Designing a small binder for a DUF4276 family protein

The target is a DUF4276 family protein from Caldiarchaeum subterraneum, and the binder is a 63-residue miniprotein.

Target sequence: MVKTIFCEDAYGKGFFRNLIKKIKKAEPHQLGISIKSTRGPFDSKAARAVAAARMRGKVIVVVDAHGKTPLEVESSVKQACGPIDGLHVVVVENAIEDWVVAGECVDPRKENALSYLRHNHRYEKYKLPSYGERIDAEKLAQKLNSFKDFLEALDDP

Starting binder: DFDDDDLEELIRFLIRRLRRDPSPEVFFAYIEIIFELSDRSGDDDDEDIYVRIYDLVQAYRRQ

Backbone model:
Amino acid sequence: MVKTIFCEDAYGKGFFRNLIKKIKKAEPHQLGISIKSTRGPFDSKAARAVAAARMRGKVIVVVDAHGKTPLEVESSVKQACGPIDGLHVVVVENAIEDWVVAGECVDPRKENALSYLRHNHRYEKYKLPSYGERIDAEKLAQKLNSFKDFLEALDDP
Amino acid sequence: DFDDDDLEELIRFLIRRLRRDPSPEVFFAYIEIIFELSDRSGDDDDEDIYVRIYDLVQAYRRQ
């Protein structure tokens, strides 16, 4: 059985690999975890990839809300995927960088995470993977429901 | 052992073998190998191989 994580950002694969390594103290492949990127917003092509991945085990789809409500985004993803069991949809409040900045006491609901990172840390997208190992999972889960949802989906057998 | 170009070539080879209309046991064994090879690739293999797998399985099930 292989659990598959889909993320939207091309650099998200490295981010999630490093995050899981920090949380679980093991490489994703040692845990039966595969990580894929849609390299763009979730669409019908991504839904077909999810259907294939479901043949191996449960699937976690991590998508950015970009100002939409979590319910709107979750519903859209589930509509594209159709009625399948073992699908977890995790909606990041605005963008994956929200998880990065919340650990620095910046509220991503009050301040654009990408702008903050660019101005204060010379952030470029290629740096995203390095932030995965810096996340304090317990503290972040207390601050952001999306991250709590991700941890629950990650631990779901 | 293999670099990313070698893995991609092996995946294409296995996909060609699936067109020989194998038994369900052989078909899904090859699908599992393709999944595993795709996971070992470092880049550019993202969702495209999984989409290909979906299409192959759907076509096979329609037979």

The target's site includes a helical surface where alanines 46, 49, 51, 52 and 53 lie among Lys45, Arg48, Met55 and Arg56. Nearby are strand residues Phe6 and Ser34 to Ser37, loop residues Thr38 and Arg39, and helical Lys13. All structures and binding changes here are a computer model's predictions, not observations.

Substitutions are always in the binder, and the starting sequence is the first lead.

1. Is aspartate 44 to glutamate, with tyrosine 50 to leucine, an upgrade for binding? Prediction: No, it's a sideways move, so the lead stands. In helix 3, Leu50 gives up tyrosine's hydrogen bond to target Arg56 but reaches target Phe6. In the loop, Glu44 gains a backbone hydrogen bond to target Arg39. Gains and losses may cancel.

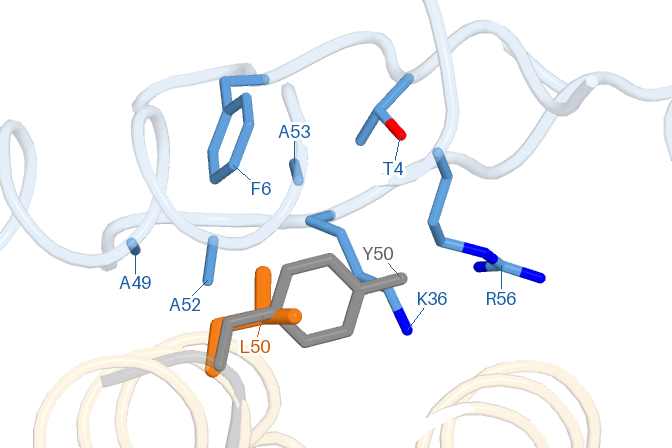
Tyrosine 50 to leucine near target Phe6, Lys36 and Arg56, with the old side chain gray, the new one orange and target residues blue. Dashes in these pictures mark polar contacts in a single prediction; the text follows the consensus of the predictions, so the two can differ.

2. Does aspartate 39 to glutamate, with isoleucine 53 to tyrosine, compromise binding? Prediction: Yes, severely, and the binder cannot be placed reliably. The lead's Asp39, in helix 2, bonds to target Ser34, Lys36 and Arg56, while Ile53, in helix 3, rests on target Ala52. Either larger replacement might spoil a close fit.

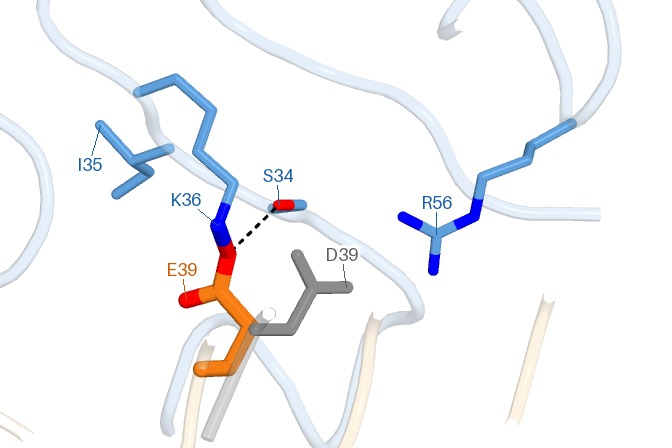
Aspartate 39 to glutamate near target Ser34, Lys36 and Arg56.

3. What's the effect on binding of arginine 40 to glutamine, glycine 42 to glutamate and glutamate 47 to phenylalanine? Prediction: Positive, and this becomes the current lead. Glu47, in helix 3, sat near a like charge on the target. Phe47 keeps contact with target Thr38 and Lys45 and spreads onto Phe6, Ala46 and Ala49. With positions 40 and 42 hardly engaged, this nonpolar packing is the likeliest cause, though it is not tested alone.

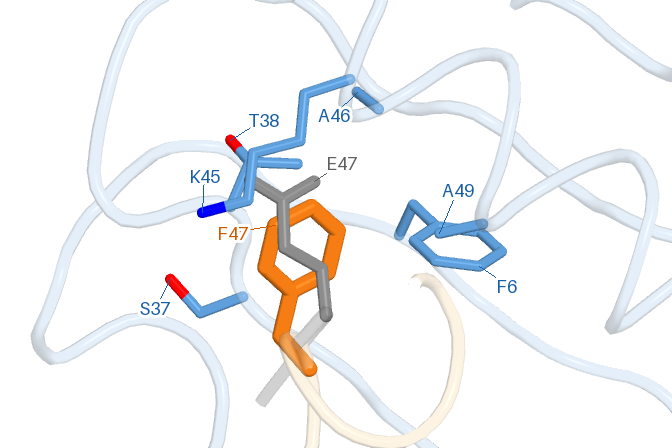
Glutamate 47 to phenylalanine among target Phe6, Thr38, Ala46 and Ala49.

4. Is glutamate 36 to aspartate, with glutamate 42 to methionine, an upgrade? Prediction: No, it's a large downgrade. The old residues only graze target Arg56 and Arg17, respectively, and the new ones hold no contact. Binder Tyr50 also loses a hydrogen bond to target Ser34. These small changes hardly explain the drop.

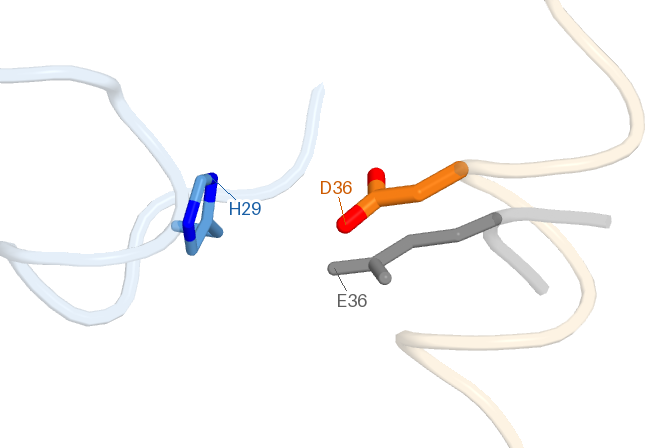
Glutamate 36 to aspartate near target His29, with the old binder overlaid on the new pose.

5. Does aspartate 46 to tyrosine, with isoleucine 53 to methionine, compromise binding? Prediction: Yes, badly. Asp46, in helix 3, forms salt bridges with target Lys13 and Lys36, which neutral tyrosine cannot replace. Met53 leaves target Ala52, and binder Phe28 leaves target Met55. Lost charge pairing and lost packing may both matter.

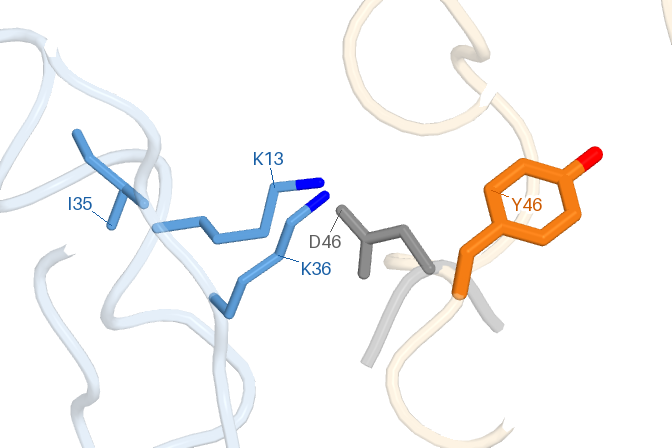
Aspartate 46 to tyrosine near target Lys13 and Lys36.

6. What's the effect of aspartate 3 to serine, proline 22 to threonine and isoleucine 33 to glutamine? Prediction: Strongly negative, with no dependable binding pose. None of these positions steadily touches the target in the lead. Losing a loop proline or a nonpolar residue in helix 2 might disturb the binder's own fold.

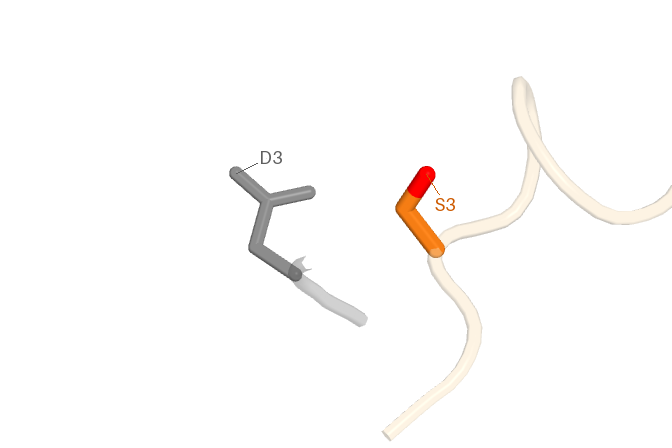
Aspartate 3 to serine, overlaid on the earlier design's pose, with no target residue nearby.

7. Is glutamate 32 to glutamine, phenylalanine 35 to tyrosine and aspartate 48 to glycine an upgrade? Prediction: No, it's a steep downgrade. In helix 2, Tyr35 adds a hydrogen bond to the backbone of target Ala52, but binder Phe28 slips off target Met55, and Gln32 no longer brushes target Arg56. Gly48 forfeits a salt bridge to target Lys45 and may loosen helix 3.

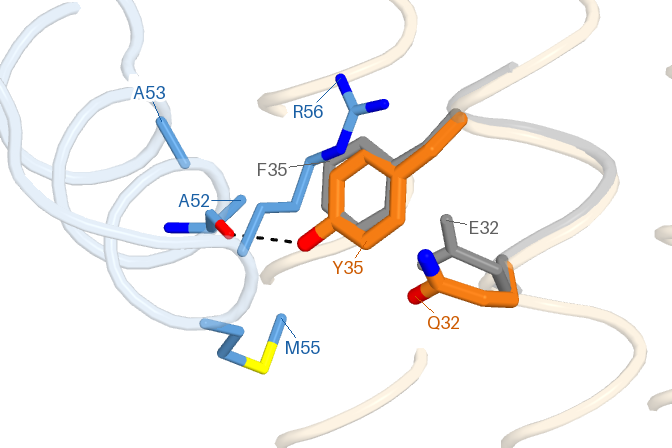
Phenylalanine 35 to tyrosine and glutamate 32 to glutamine near target Ala52, Met55 and Arg56.

8. Do phenylalanine 35 to tyrosine, glutamate 42 to methionine and aspartate 46 to glutamate compromise binding? Prediction: Yes, heavily. Glu46 preserves both salt bridges, but with Tyr35 present, binder Phe28 again loses target Met55. The added hydroxyl may shift helix 2. Met42, also in design 4, is another suspect.

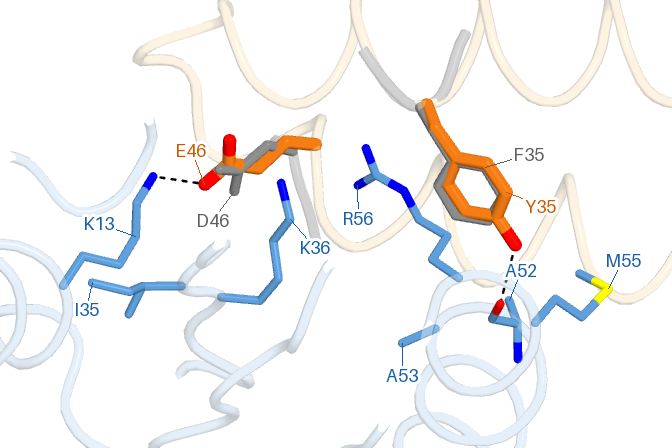
Phenylalanine 35 to tyrosine and aspartate 46 to glutamate, with target Lys13, Lys36, Ala52 and Arg56.

9. What's the effect of aspartate 43 to glutamate, aspartate 45 to isoleucine and aspartate 48 to glutamine? Prediction: Neutral, so the lead stands. Position 43 still only skims target Lys13, and position 45 stays clear of the target. Gln48 replaces the salt bridge to target Lys45 with a hydrogen bond, suggesting that an uncharged polar partner suffices.

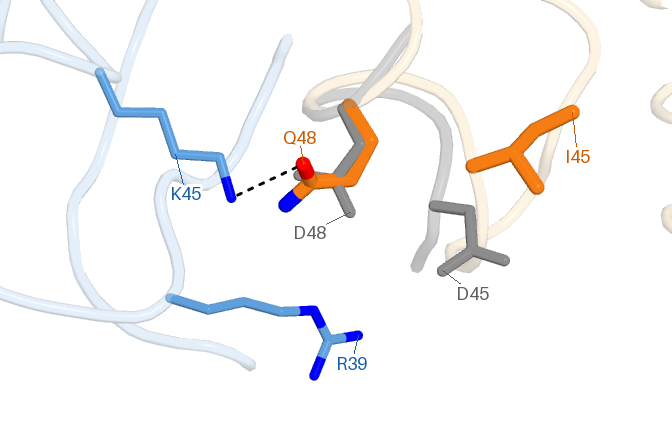
Aspartate 48 to glutamine and aspartate 45 to isoleucine near target Arg39 and Lys45.

10. Is glutamate 32 to arginine, tyrosine 54 to glutamate and aspartate 55 to tryptophan an upgrade? Prediction: No, it's a downgrade. In helix 3, Glu54 loses tyrosine's contact with target Ala51, and Trp55 merely leans on target Arg48 where aspartate paired with its charge. Arg32 may also be repelled by target Arg56.

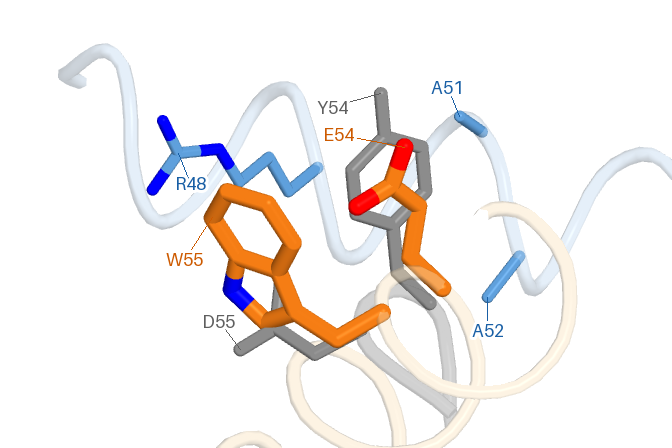
Tyrosine 54 to glutamate and aspartate 55 to tryptophan near target Arg48 and Ala51.

11. Do serine 38 to tyrosine, aspartate 39 to arginine and phenylalanine 47 to methionine compromise binding? Prediction: Yes, greatly. Arg39 in the binder loses aspartate's bonds to target Ser34, Lys36 and Arg56, probably because it brings positive charge to a positive patch. Tyr38 finds no partner, and Met47 covers less than the ring did, missing target Ser37 and Lys45.

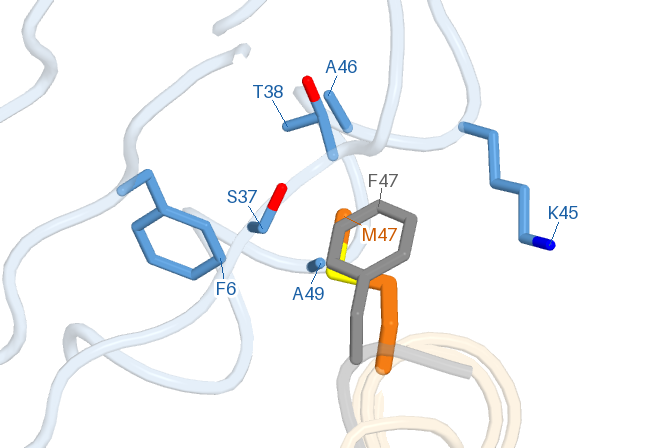
Phenylalanine 47 to methionine among target Phe6, Ser37, Lys45 and Ala49.

12. What's the effect of serine 41 to isoleucine with tyrosine 50 to leucine? Prediction: Positive, and this becomes the current lead. Leu50 again trades hydrogen bonding for contact with target Phe6. Backbone hydrogen bonds appear from loop residues Ile41 and Glu42 to target Lys13, and from binder Ser38 to target Lys36. Since design 1 gains nothing overall with Leu50, the difference may come from the loop or from neighboring Phe47.

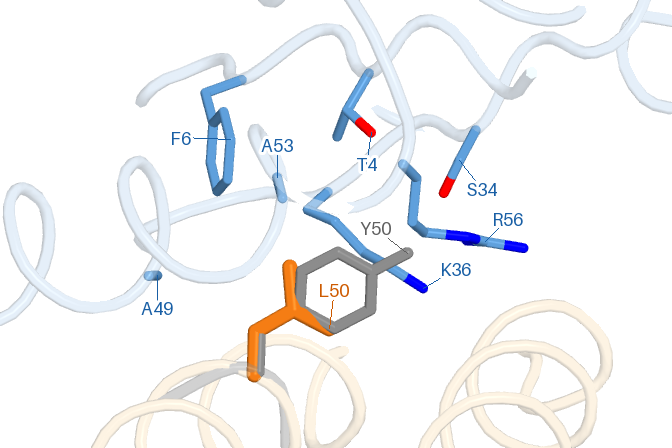
Tyrosine 50 to leucine near target Phe6, Lys36 and Ala49.

13. Is phenylalanine 35 to arginine, aspartate 43 to lysine and leucine 50 to tryptophan an upgrade? Prediction: No, it's a major downgrade, leaving no credible pose. The lead's Phe35 lies against target Ala52, Met55 and Arg56, and its Asp43 backbone bonds to target Lys13. Positive charges probably suit neither spot, and tryptophan may overfill leucine's space beside target Phe6.

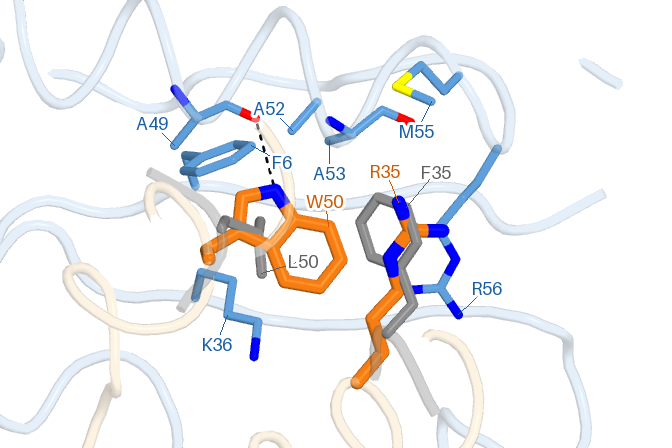
Leucine 50 to tryptophan and phenylalanine 35 to arginine, with target Phe6, Ala49, Met55 and Arg56.

14. Do aspartate 46 to glutamine, valine 51 to tyrosine and tyrosine 54 to glutamate compromise binding? Prediction: Yes, sharply. Gln46 swaps its salt bridges for a hydrogen bond to target Lys36. In helix 3, bulky Tyr51 abandons valine's place on target Lys45 and Ala49 for Arg48. Glu54 gains a salt bridge to target Arg48, apparently too little to compensate.

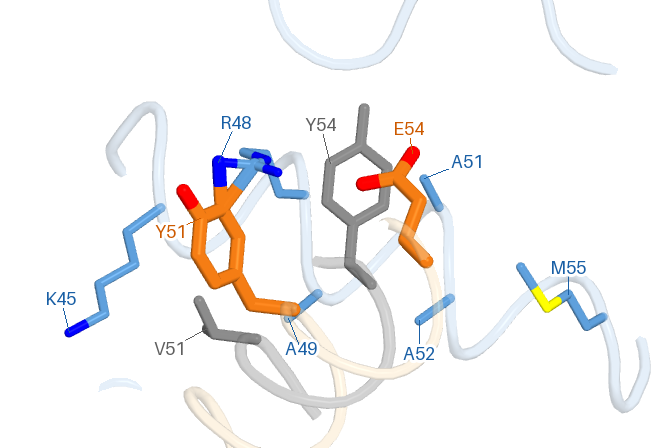
Tyrosine 54 to glutamate and valine 51 to tyrosine near target Lys45, Arg48 and Ala49.

15. What's the effect of aspartate 3 to serine, aspartate 43 to serine and aspartate 44 to threonine? Prediction: Positive, and this becomes the current lead. Where Asp44 only rested against target Arg39, Thr44 adds side-chain and backbone hydrogen bonds, plausibly anchoring the loop. Ser43 retains the backbone bond to target Lys13. Ser3 makes no contact, and its presence here points to the other substitutions as design 6's problem.

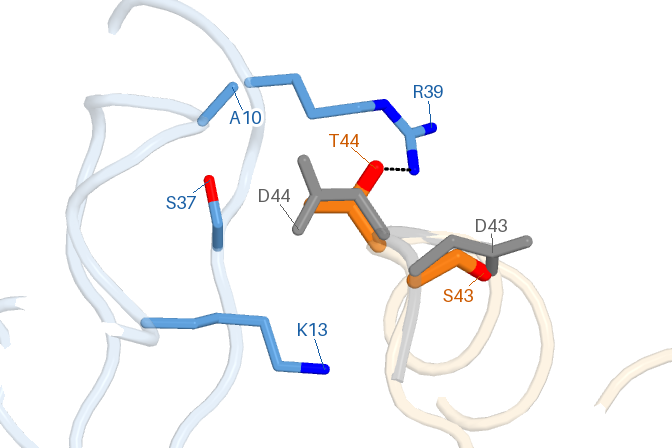
Aspartate 44 to threonine and aspartate 43 to serine near target Lys13 and Arg39.

16. Is glutamate 36 to aspartate, with tyrosine 54 to serine, an upgrade? Prediction: No, it's a sideways move, and the lead stands. Asp36 forms a salt bridge with target Arg56, while Ser54 loses target Ala51 but hydrogen bonds to the backbone of target Arg48. Tolerance of Asp36 here casts more suspicion on Met42 in design 4.

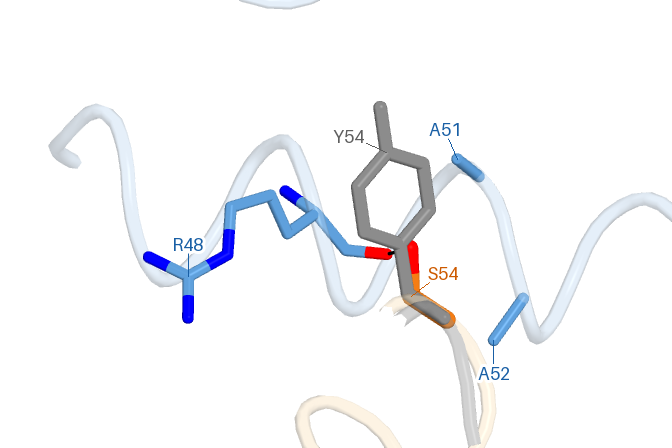
Tyrosine 54 to serine near target Arg48 and Ala51.

17. Do phenylalanine 28 to leucine, phenylalanine 35 to methionine and threonine 44 to lysine compromise binding? Prediction: Yes, binding is compromised. In helix 2, Leu28 scarcely reaches target Met55, and Met35 loses target Ala52 and Met55. Lys44 drops the hydrogen bonds to target Arg39. Thinner packing and a looser loop probably share the cost.

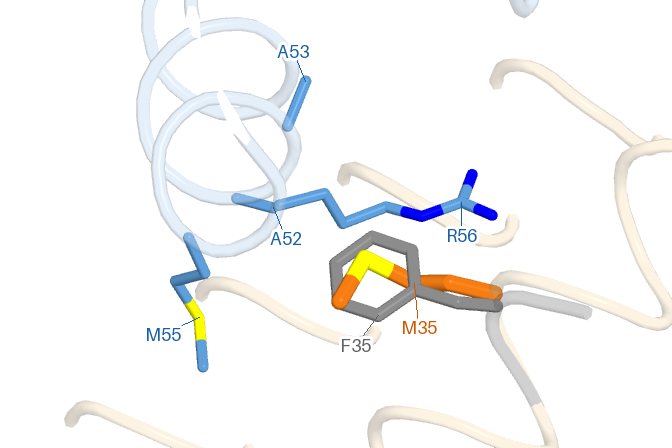
Phenylalanine 35 to methionine near target Ala52, Met55 and Arg56.

The best overall is design 15, which also carries the substitutions from designs 3 and 12. It is predicted to bind far better than the start, with a confidently modelled interface.

Final binder: DFSDDDLEELIRFLIRRLRRDPSPEVFFAYIEIIFELSDQIESTDDFDILVRIYDLVQAYRRQ

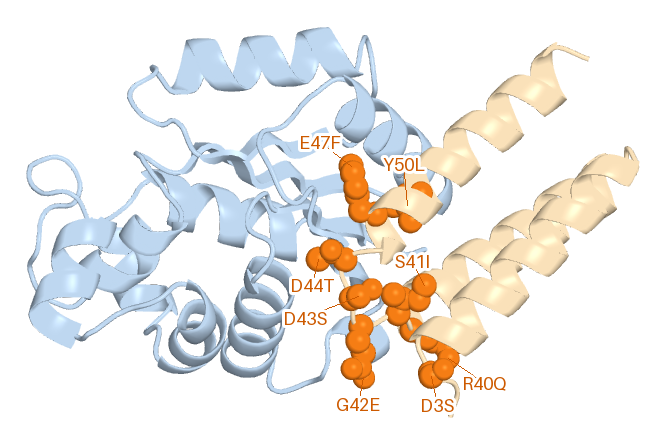
The final complex, with the target pale blue, the binder pale orange and side chains that differ from the start as orange spheres.

What does this target want? Although substitutions always come in groups, the predictions favor nonpolar packing on its alanine-rich helix and Phe6, bordered by acids facing its lysines and arginines. On the binder, that means phenylalanine at 28, 35 and 47, with compact aliphatic residues Leu50, Val51 and Ile53. Asp39, Asp46 and Asp55 supply the charge pairs. The loop does best with backbone bonds from positions 41 to 43 to target Lys13, and with threonine at 44 for target Arg39. Position 48 appears to tolerate glutamine, and position 54 serine.

The predictions disfavor designs with positive charges facing this positive site, bulky aromatics at 50, 51 or 53, tyrosine at 35, methionine at 42, or no acid at 39 or 46. They also counsel care with Pro22 and Ile33, which may support the binder's fold.